# Designing a minibinder for a bacterial nucleotidyltransferase family protein

Let's begin with a phenylalanine. It sits on a helix of our target, a bacterial nucleotidyltransferase family protein, and our starting design, a helical minibinder of 92 residues, gathers hydrophobic side chains around its ring. Every complex here is a model, and every binding outcome is a prediction drawn from it rather than a measurement.

Here is the target: MVTIREIEEKIKKNLPAIKNQFKVIEMGIFGSVVRNEQTRKSDIDILVVLEDEHNDLFNFIRLKNYLEDLFHKKVDLVMKEGIKPRIKDKILKEVQYV

And here is the starting binder: MSEKEELKEIAKDLKKLLKENPKQFQELLEKQFGGIFDLENPSDMHKAFKASMKKAKKRVKKDPEMYKILDEFDKEMSEILKEAVKEEEENQ

Computed backbone of the complex, before any changes:
Amino acid sequence: MVTIREIEEKIKKNLPAIKNQFKVIEMGIFGSVVRNEQTRKSDIDILVVLEDEHNDLFNFIRLKNYLEDLFHKKVDLVMKEGIKPRIKDKILKEVQYV
Amino acid sequence: MSEKEELKEIAKDLKKLLKENPKQFQELLEKQFGGIFDLENPSDMHKAFKASMKKAKKRVKKDPEMYKILDEFDKEMSEILKEAVKEEEENQ
């Protein structure tokens, strides 16, 4: 079972490459892993902000695939600006930025 | 894998996803655009897709092969999405 500490350590180790390769401005962890409610089958929920000129569907999916390879688990990747207003406050209250 | 090969593979997978499971394609776009567009209708999906393609094409415009990959993909996906818009208008 993956823990938030393991996720944080892997991101921090690779953060310079992640920021340089995918033009990431912000990255955070949220959802069940932050609440310590994850199961073996749980996705890892990741919040991201990309530089505007690199905020396209292909760069978004490339980042998602990279993170899935890094964690050996499914990643639910969400743009911060893509969060629906109804749930945005709940997500932002729990997010742990890396 | 090279960025060019990765683009080809992503384009292939996205085209397959839209054809075979448009609800999952909608969910994917929502994670990027859900705060901006109401992606439950085909017209807004098409608009969000075109906005994304505009940025992607601008980023690679000086690489002719990558631009061709994205341009062909854009045309193929747009045709599928336009047909979905037409079908919704006929069923209103």
């Amino acid at each position: 079972m993956v823990t938030i500490r393991e996720i944080e350590e892997k991101i921090k180790k690779n953060l310079p490459a992640i920021k340089n390769q995918f033009k990431v401005i912000e990255m955070g962890i949220f959802g069940s892993v932050v609440r310590n409610e994850q199961t073996r089958k749980s996705d890892i929920d990741i919040l991201v902000v990309l530089e505007d000129e690199h905020n396209d569907l292909f760069n978004f999916i490339r980042l998602k695939n990279y993170l899935e390879d890094l964690f050996h688990k499914k990643v639910d990747l969400v743009m911060k600006e893509g969060i629906k207003p109804r749930i945005k406050d709940k997500i932002l209250k729990e997010v742990q930025y890396v | 894998m090279s960025e060019k090969e990765e683009l080809k593979e992503i384009a292939k997978d996205l085209k397959k996803l839209l054809k075979e499971n448009p609800k999952q394609f909608q969910e994917l776009l929502e994670k990027q655009f859900g705060g901006i567009f109401d992606l439950e209708n085909p017209s807004d999906m098409h608009k969000a897709f075109k906005a994304s393609m505009k940025k992607a094409k601008k980023r690679v415009k000086k690489d002719p092969e990558m631009y061709k990959i994205l341009d062909e993909f854009d045309k193929e996906m747009s045709e599928i999405l336009k047909e979905a818009v037409k079908e919704e208008e006929e069923n209103q």

That ring is the target's Phe58, in a hydrophobic stretch with Leu57, Phe60 and Ile61. All substitutions are in the binder. We build each variant on the best design so far, called the reference, and carry its substitutions forward only if it outperforms that reference.

## L28I

The binder's Leu28, in helix 2, rests against the target's Leu57. Make it isoleucine, and computed binding stays about level. Ile28 only grazes the target's Leu57, Phe60 and Ile61, but a hydrophobic side chain of the same size seems adequate. The starting design remains our reference.

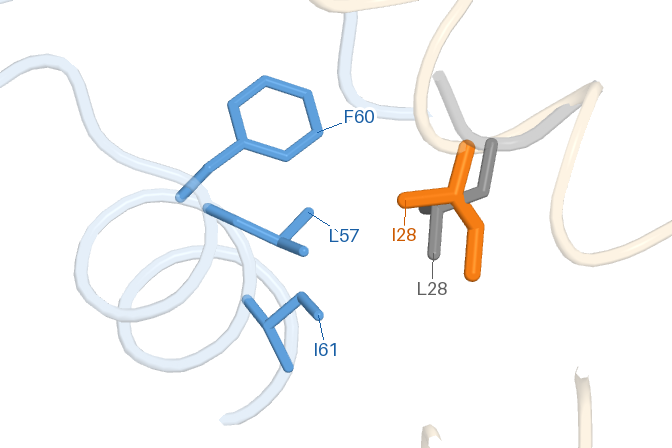
L28I, with the old side chain gray, the new one orange, and the target's Leu57, Phe60 and Ile61 blue. Only one of the repeated predictions is pictured each time, with dashes for its possible hydrogen bonds; the text counts only contacts that most of the models share.

## Q32I and P42M

Gln32, in binder helix 2, hydrogen-bonds to the target's Asn55 and lies against its Phe60 and Met79. It becomes isoleucine, while Pro42, in helix 3 with no lasting target contact, becomes methionine.

This variant outperforms the reference in silico, so both substitutions go forward. Ile32 gives up the hydrogen bond, keeps Phe60 and Met79, and adds the target's Leu57. Elsewhere in the binder, Leu28 reaches Phe60, Lys55 bonds to Asn55, and Leu29 leaves Leu57. A nonpolar side chain probably suits this greasy patch better than an amide, though we cannot separate the two substitutions.

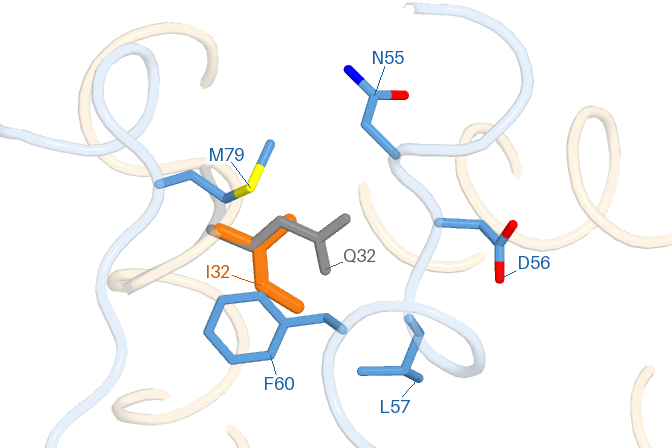
Q32I among the target's Asn55, Asp56, Leu57, Phe60 and Met79.

## E6W and S52F

Now tryptophan replaces Glu6 in helix 1, which forms a salt bridge with the target's Arg62. Phenylalanine replaces Ser52 in helix 3, which hydrogen-bonds to the target's backbone at Leu57.

Predicted affinity is far lower. Trp6 meets the target's Phe58 and Arg62, and Phe52 its Asp56 and Leu57, but both polar interactions are gone. The binder's Phe49 also loses its contact with Leu57, and Lys55 its bond to Asn55. Bulk apparently cannot replace those interactions, although either substitution could dominate.

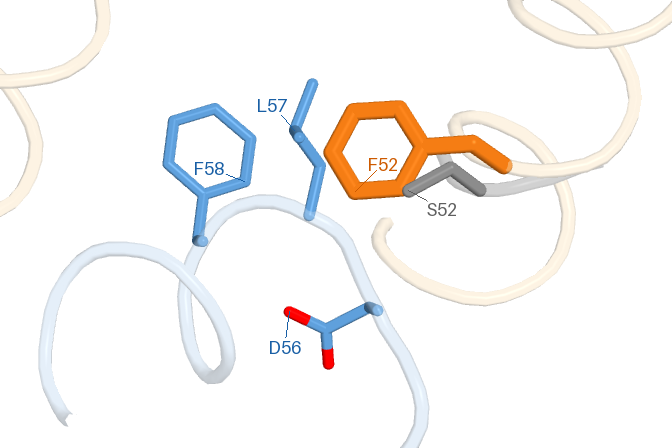
S52F beside the target's Asp56, Leu57 and Phe58.

## G35Q

Gly35, in binder helix 2, bonds backbone to backbone with the target's Glu81 and Gly82. What happens with glutamine here?

Computed binding goes down. Gln35 keeps the Glu81 bond, touches the target's Ile83 and hydrogen-bonds to its Lys88, yet loses the Gly82 bond. Glycine likely permits a close backbone approach that is worth more than the added contacts.

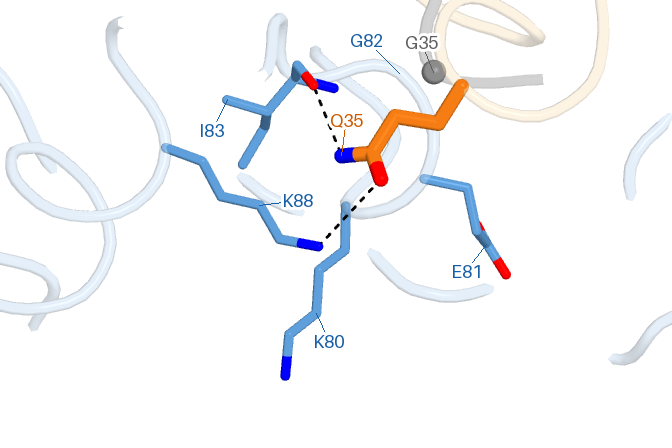
G35Q with the target's Glu81, Gly82, Ile83 and Lys88.

## K31Y and I32V

Staying in helix 2, we change Lys31 to tyrosine and Ile32 to valine. The lysine has a salt bridge to the target's Asp76 and a backbone bond to its Met79; the isoleucine covers its Leu57, Phe60 and Met79.

The pair underperforms by a wide margin in silico. Tyr31 keeps the backbone bond and leans on the target's Val78, but the salt bridge disappears. Val32 no longer reaches Leu57, where the binder's Leu29 returns and Phe49 drops away. Lost charge pairing and thinner packing may both contribute.

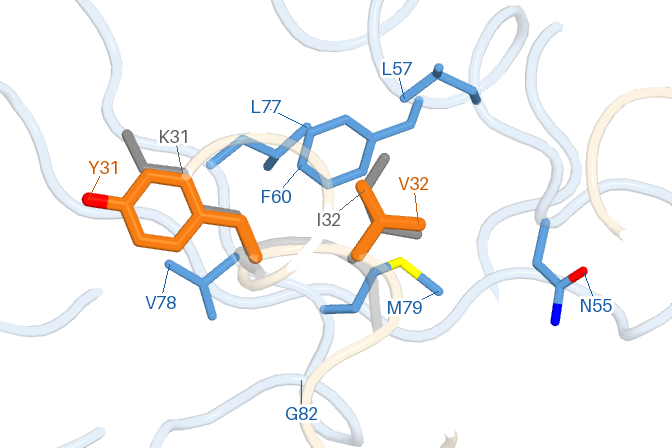
K31Y and I32V near the target's Leu57, Phe60, Val78 and Met79.

## K82E

Next we reverse the charge of the binder's Lys82, in helix 4, which has no persistent target contact. Predicted affinity is essentially unchanged. The glutamate finds no partner either, which probably explains the result.

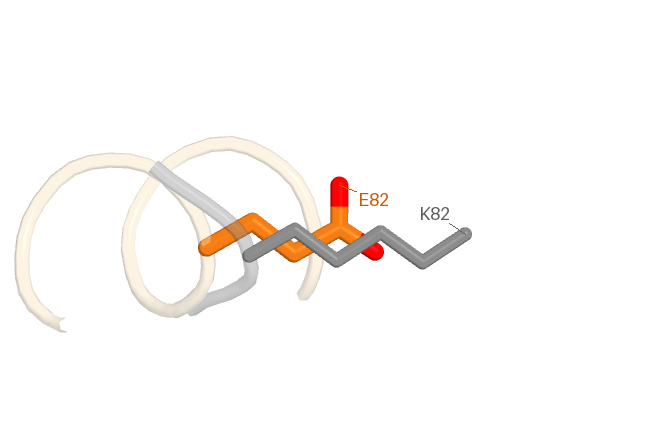
K82E, with no target residue near enough to draw.

## L28A and I32L

Back in helix 2, Leu28 becomes alanine and Ile32 becomes leucine. Both original side chains touch the target's Leu57 and Phe60, and Ile32 also its Met79.

Computed binding goes down sharply. Leu32 keeps the same partners, but Ala28 falls out of contact. The binder's Leu29 and Lys31 pick up Leu57 and Phe60 respectively, while its Phe49 leaves Leu57 and its Lys55 loses a bond to the target's Asp52 backbone. A gap left by alanine is a plausible cause, but the altered branching at 32 may matter too.

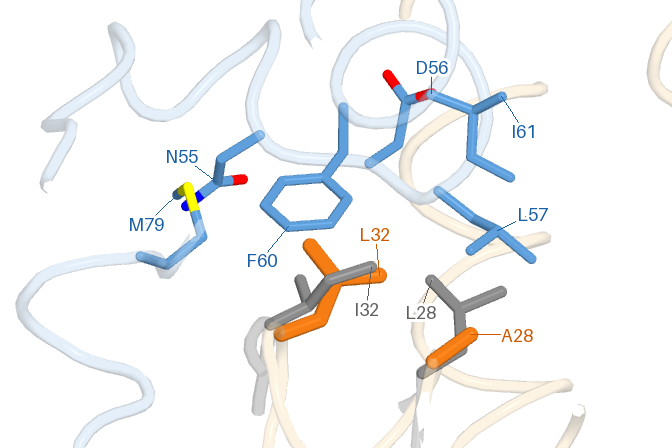
L28A and I32L facing the target's Leu57, Phe60, Ile61 and Met79.

## I32W and K58E

Here tryptophan takes the place of Ile32 against the target's Leu57, Phe60 and Met79. In helix 3, glutamate replaces Lys58, a salt-bridge partner of the target's Glu53.

We get lower predicted affinity. Trp32 hydrogen-bonds to the target's Asn55 and touches Asp56, Leu57 and Phe60, but misses Met79, and Glu58 loses the bridge. The binder's Leu28, Gly35 and Phe49 also shed contacts. The large ring may displace its neighbours, and the charge reversal could add to the cost.

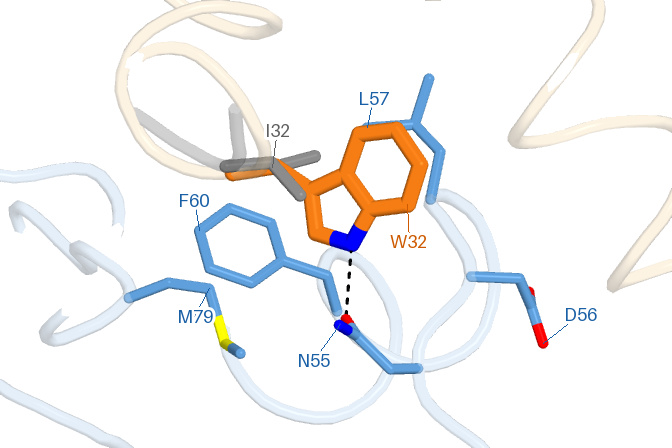
I32W amid the target's Asn55, Asp56, Leu57, Phe60 and Met79.

## A56Y

Ala56, in binder helix 3, sits against the target's Asp56, and we enlarge it to tyrosine. In silico, this is roughly a tie. Tyr56 adds contact with the target's Phe58, and the binder's Arg59 gains a bond to the target's Glu53 backbone. The contacts don't explain why no benefit follows.

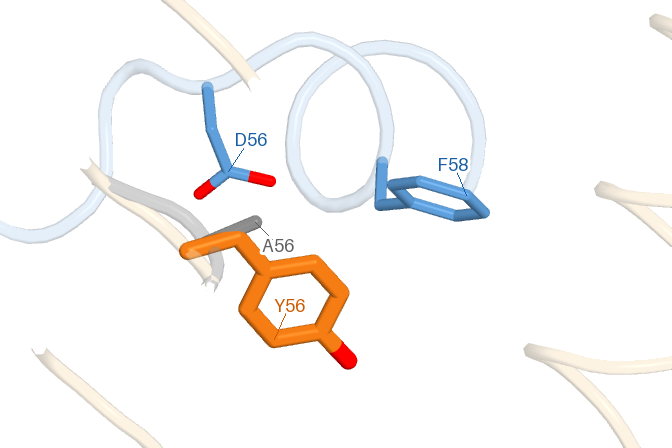
A56Y next to the target's Asp56 and Phe58.

## F33M and R59H

Phe33, in helix 2, just brushes the target's Gly82 and becomes methionine. Arg59, in helix 3, touches the target's His54, pairs with its Asp56, and becomes histidine.

Computed binding hardly moves. Met33 still only skims Gly82. His59 keeps His54 and trades the salt bridge for a hydrogen bond to the target's Glu53 backbone, perhaps an even exchange.

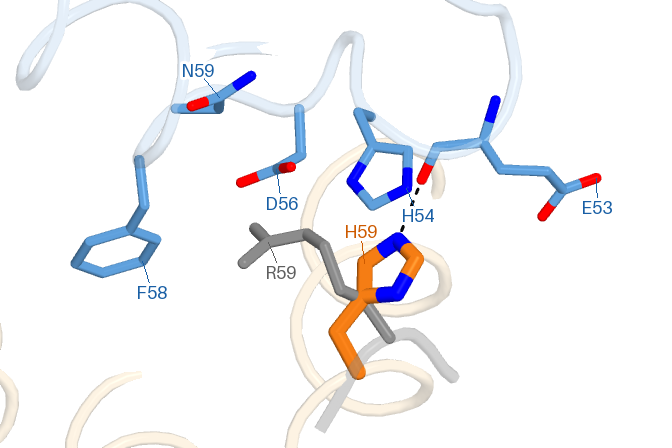
R59H alongside the target's Glu53, His54 and Asp56.

## L7M and G34W

Methionine now replaces Leu7, a helix 1 contact of the target's Phe58. Tryptophan replaces Gly34 in helix 2, whose backbone bonds to that of the target's Gly82.

The variant underperforms in silico. Met7 still touches Phe58, and Trp34 spreads over the target's Gly82, Lys84 and Pro85. However, binder positions 34 and 35 both lose their backbone bonds to Gly82, and Lys55 lets go of the target's Asn55. As with G35Q, we can suspect the loss of glycine, though L7M may share the blame.

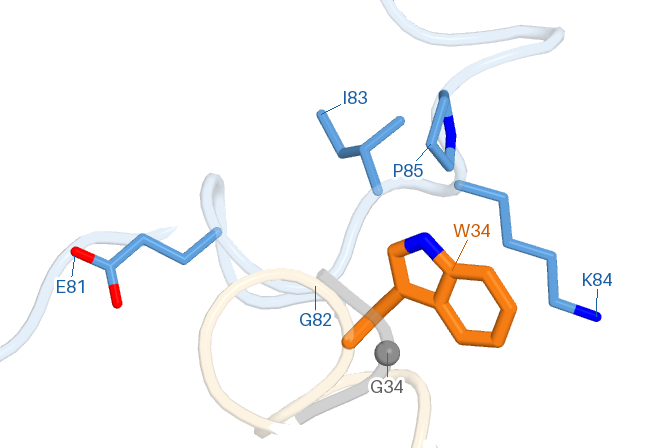
G34W by the target's Gly82, Lys84 and Pro85.

## F33Y

Take the binder's Phe33 again, with its faint touch on the target's Gly82, and add a hydroxyl to make tyrosine.

Predicted affinity is higher, and this variant becomes the reference. Tyr33 hydrogen-bonds to the target's backbone at Asn55. This substitution comes alone, so it earns the credit; presumably the ring holds the hydroxyl within reach of a partner that phenylalanine cannot use.

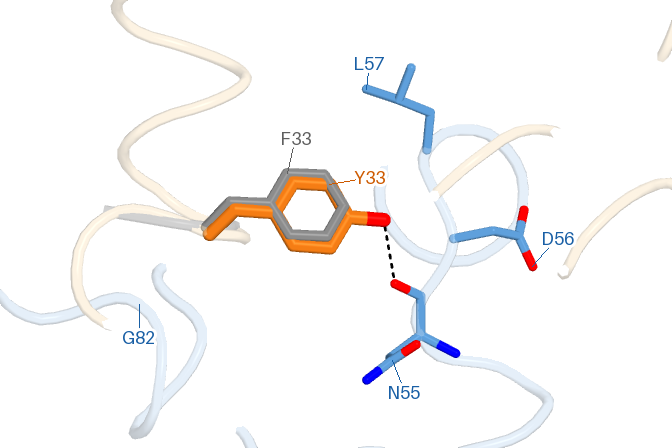
F33Y with the target's Asn55, Asp56, Leu57 and Gly82.

## S78D

Ser78, in binder helix 4, makes no regular target contact. With aspartate there, computed binding holds about steady. The new side chain also stays off the interface, and although the binder's Arg59 comes near the target's like-charged Arg62, no cost is evident.

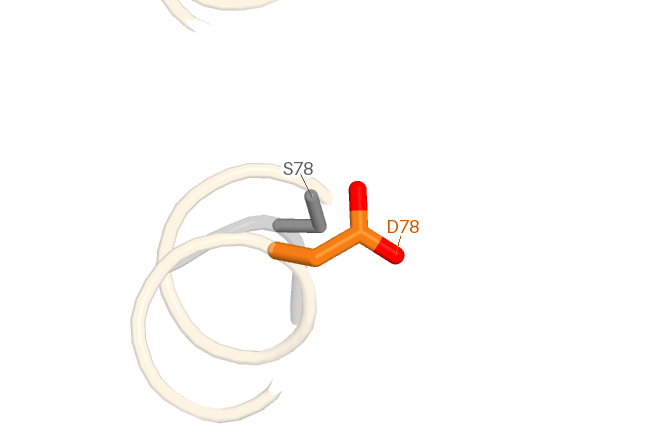
S78D, with no target residue within drawing distance.

## N21K

We put lysine at Asn21, a binder loop residue without a stable target partner. The variant about matches the reference in silico. Lys21 engages nothing on the target, so its charge likely matters little.

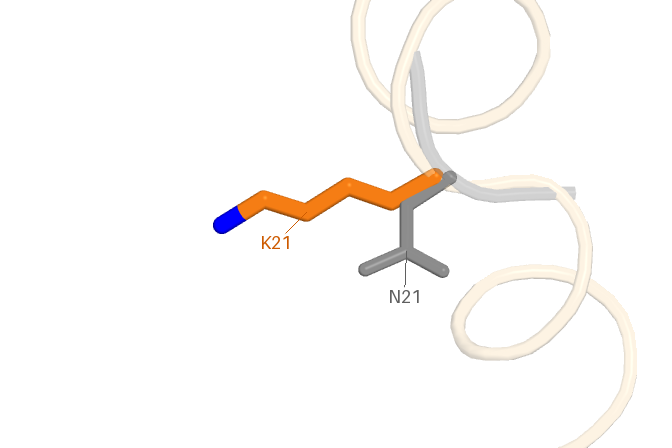
N21K, with the target too distant to appear.

## E9K

Glu9, in binder helix 1 and without a consistent target contact, switches to lysine. Predicted affinity remains similar. Lys9 gains no partner, and the binder's Gly35 loses its backbone bond to the target's Glu81, seemingly without penalty.

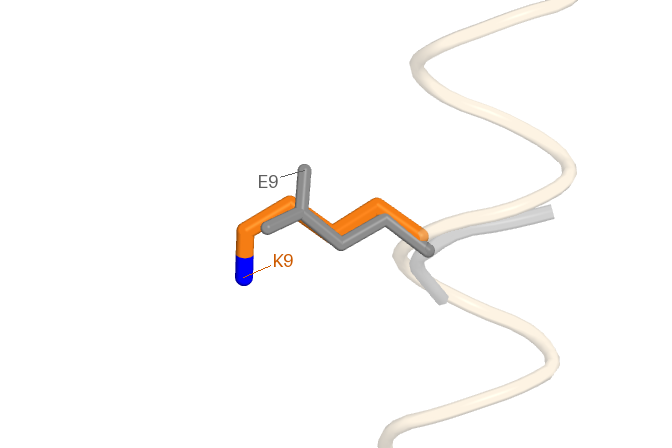
E9K, with no target residue close enough to show.

## L28F

The binder's Leu28, lying against the target's Leu57 and Phe60, grows into phenylalanine.

Down goes computed binding. Phe28 keeps both partners and adds the target's Ile61, while Gly35 loses its Glu81 bond. E9K tolerates that same loss, so the ring's fit is the likelier problem. Together with the isoleucine and alanine variants, this suggests that position 28 prefers a medium size.

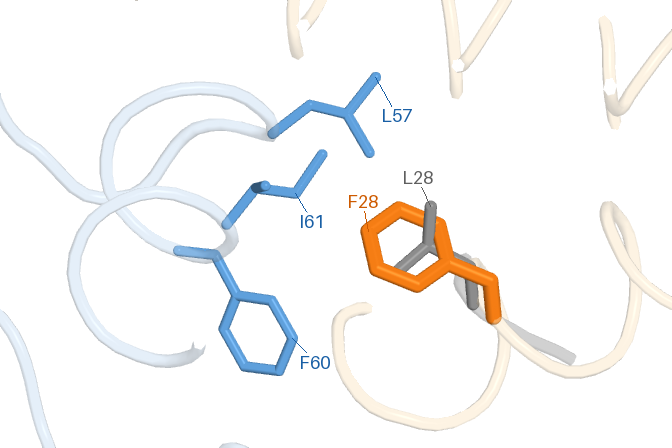
L28F against the target's Leu57, Phe60 and Ile61.

## D63N

Asp63, in a binder loop with no sustained target contact, becomes neutral asparagine. We see no real change in predicted affinity. Asn63 stays out of contact, and Gly35 again loses its bond to the target's Glu81, which appears dispensable.

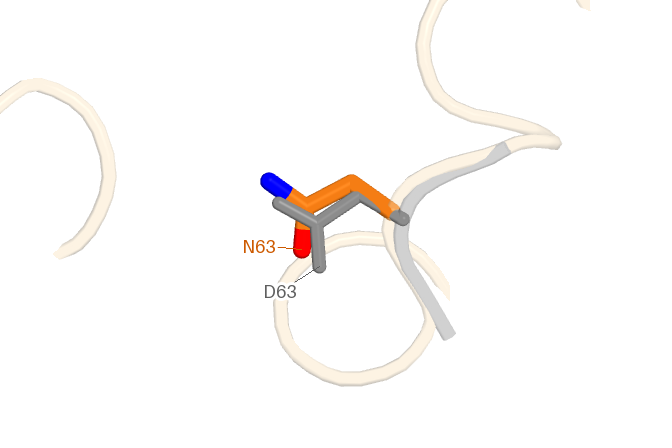
D63N, with no target residue in range to draw.

## What this target wants from a binder

The best design carries Q32I, P42M and F33Y. It far outperforms the start in silico, and its interface is predicted with confidence.

Here is its sequence: MSEKEELKEIAKDLKKLLKENPKQFQELLEKIYGGIFDLENMSDMHKAFKASMKKAKKRVKKDPEMYKILDEFDKEMSEILKEAVKEEEENQ

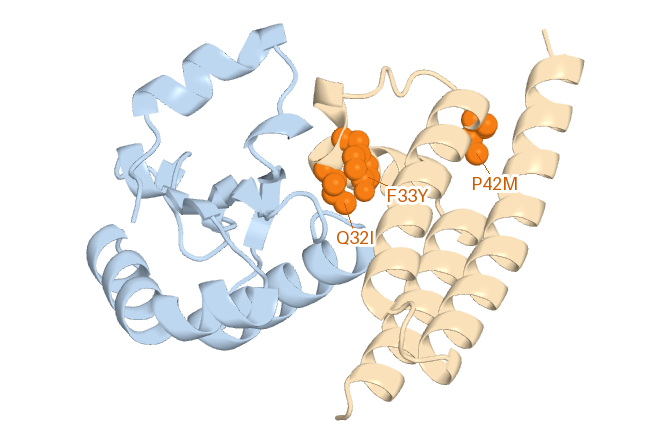
The whole final complex, with the target pale blue, the binder pale orange, and side chains that differ from the start as orange spheres.

So what do the predictions favor? They favor hydrophobic cover at the centre. The binder's Leu7, Ile10, Ala11, Met53, Leu70 and Phe73 surround the target's Phe58. Medium aliphatic side chains at binder positions 28 and 32 cover the target's Leu57, Phe60 and Met79 patch, helped by Phe49, whose Leu57 contact vanishes in every large predicted drop.

Around that centre, they favor specific polar partners: tyrosine at binder position 33 for the target's Asn55 backbone, and glycines at 34 and 35 for its Gly82 backbone. They also support keeping the binder's Glu6, Lys31 and Ser52 paired with the target's Arg62, Asp76 and Leu57 backbone respectively, though that evidence comes from double substitutions.

Changing charges away from the interface offers little in these models. What they disfavor are variants that crowd positions 28 or 32 with aromatic rings, shrink them, replace the glycines, or trade those polar pairings for bulk.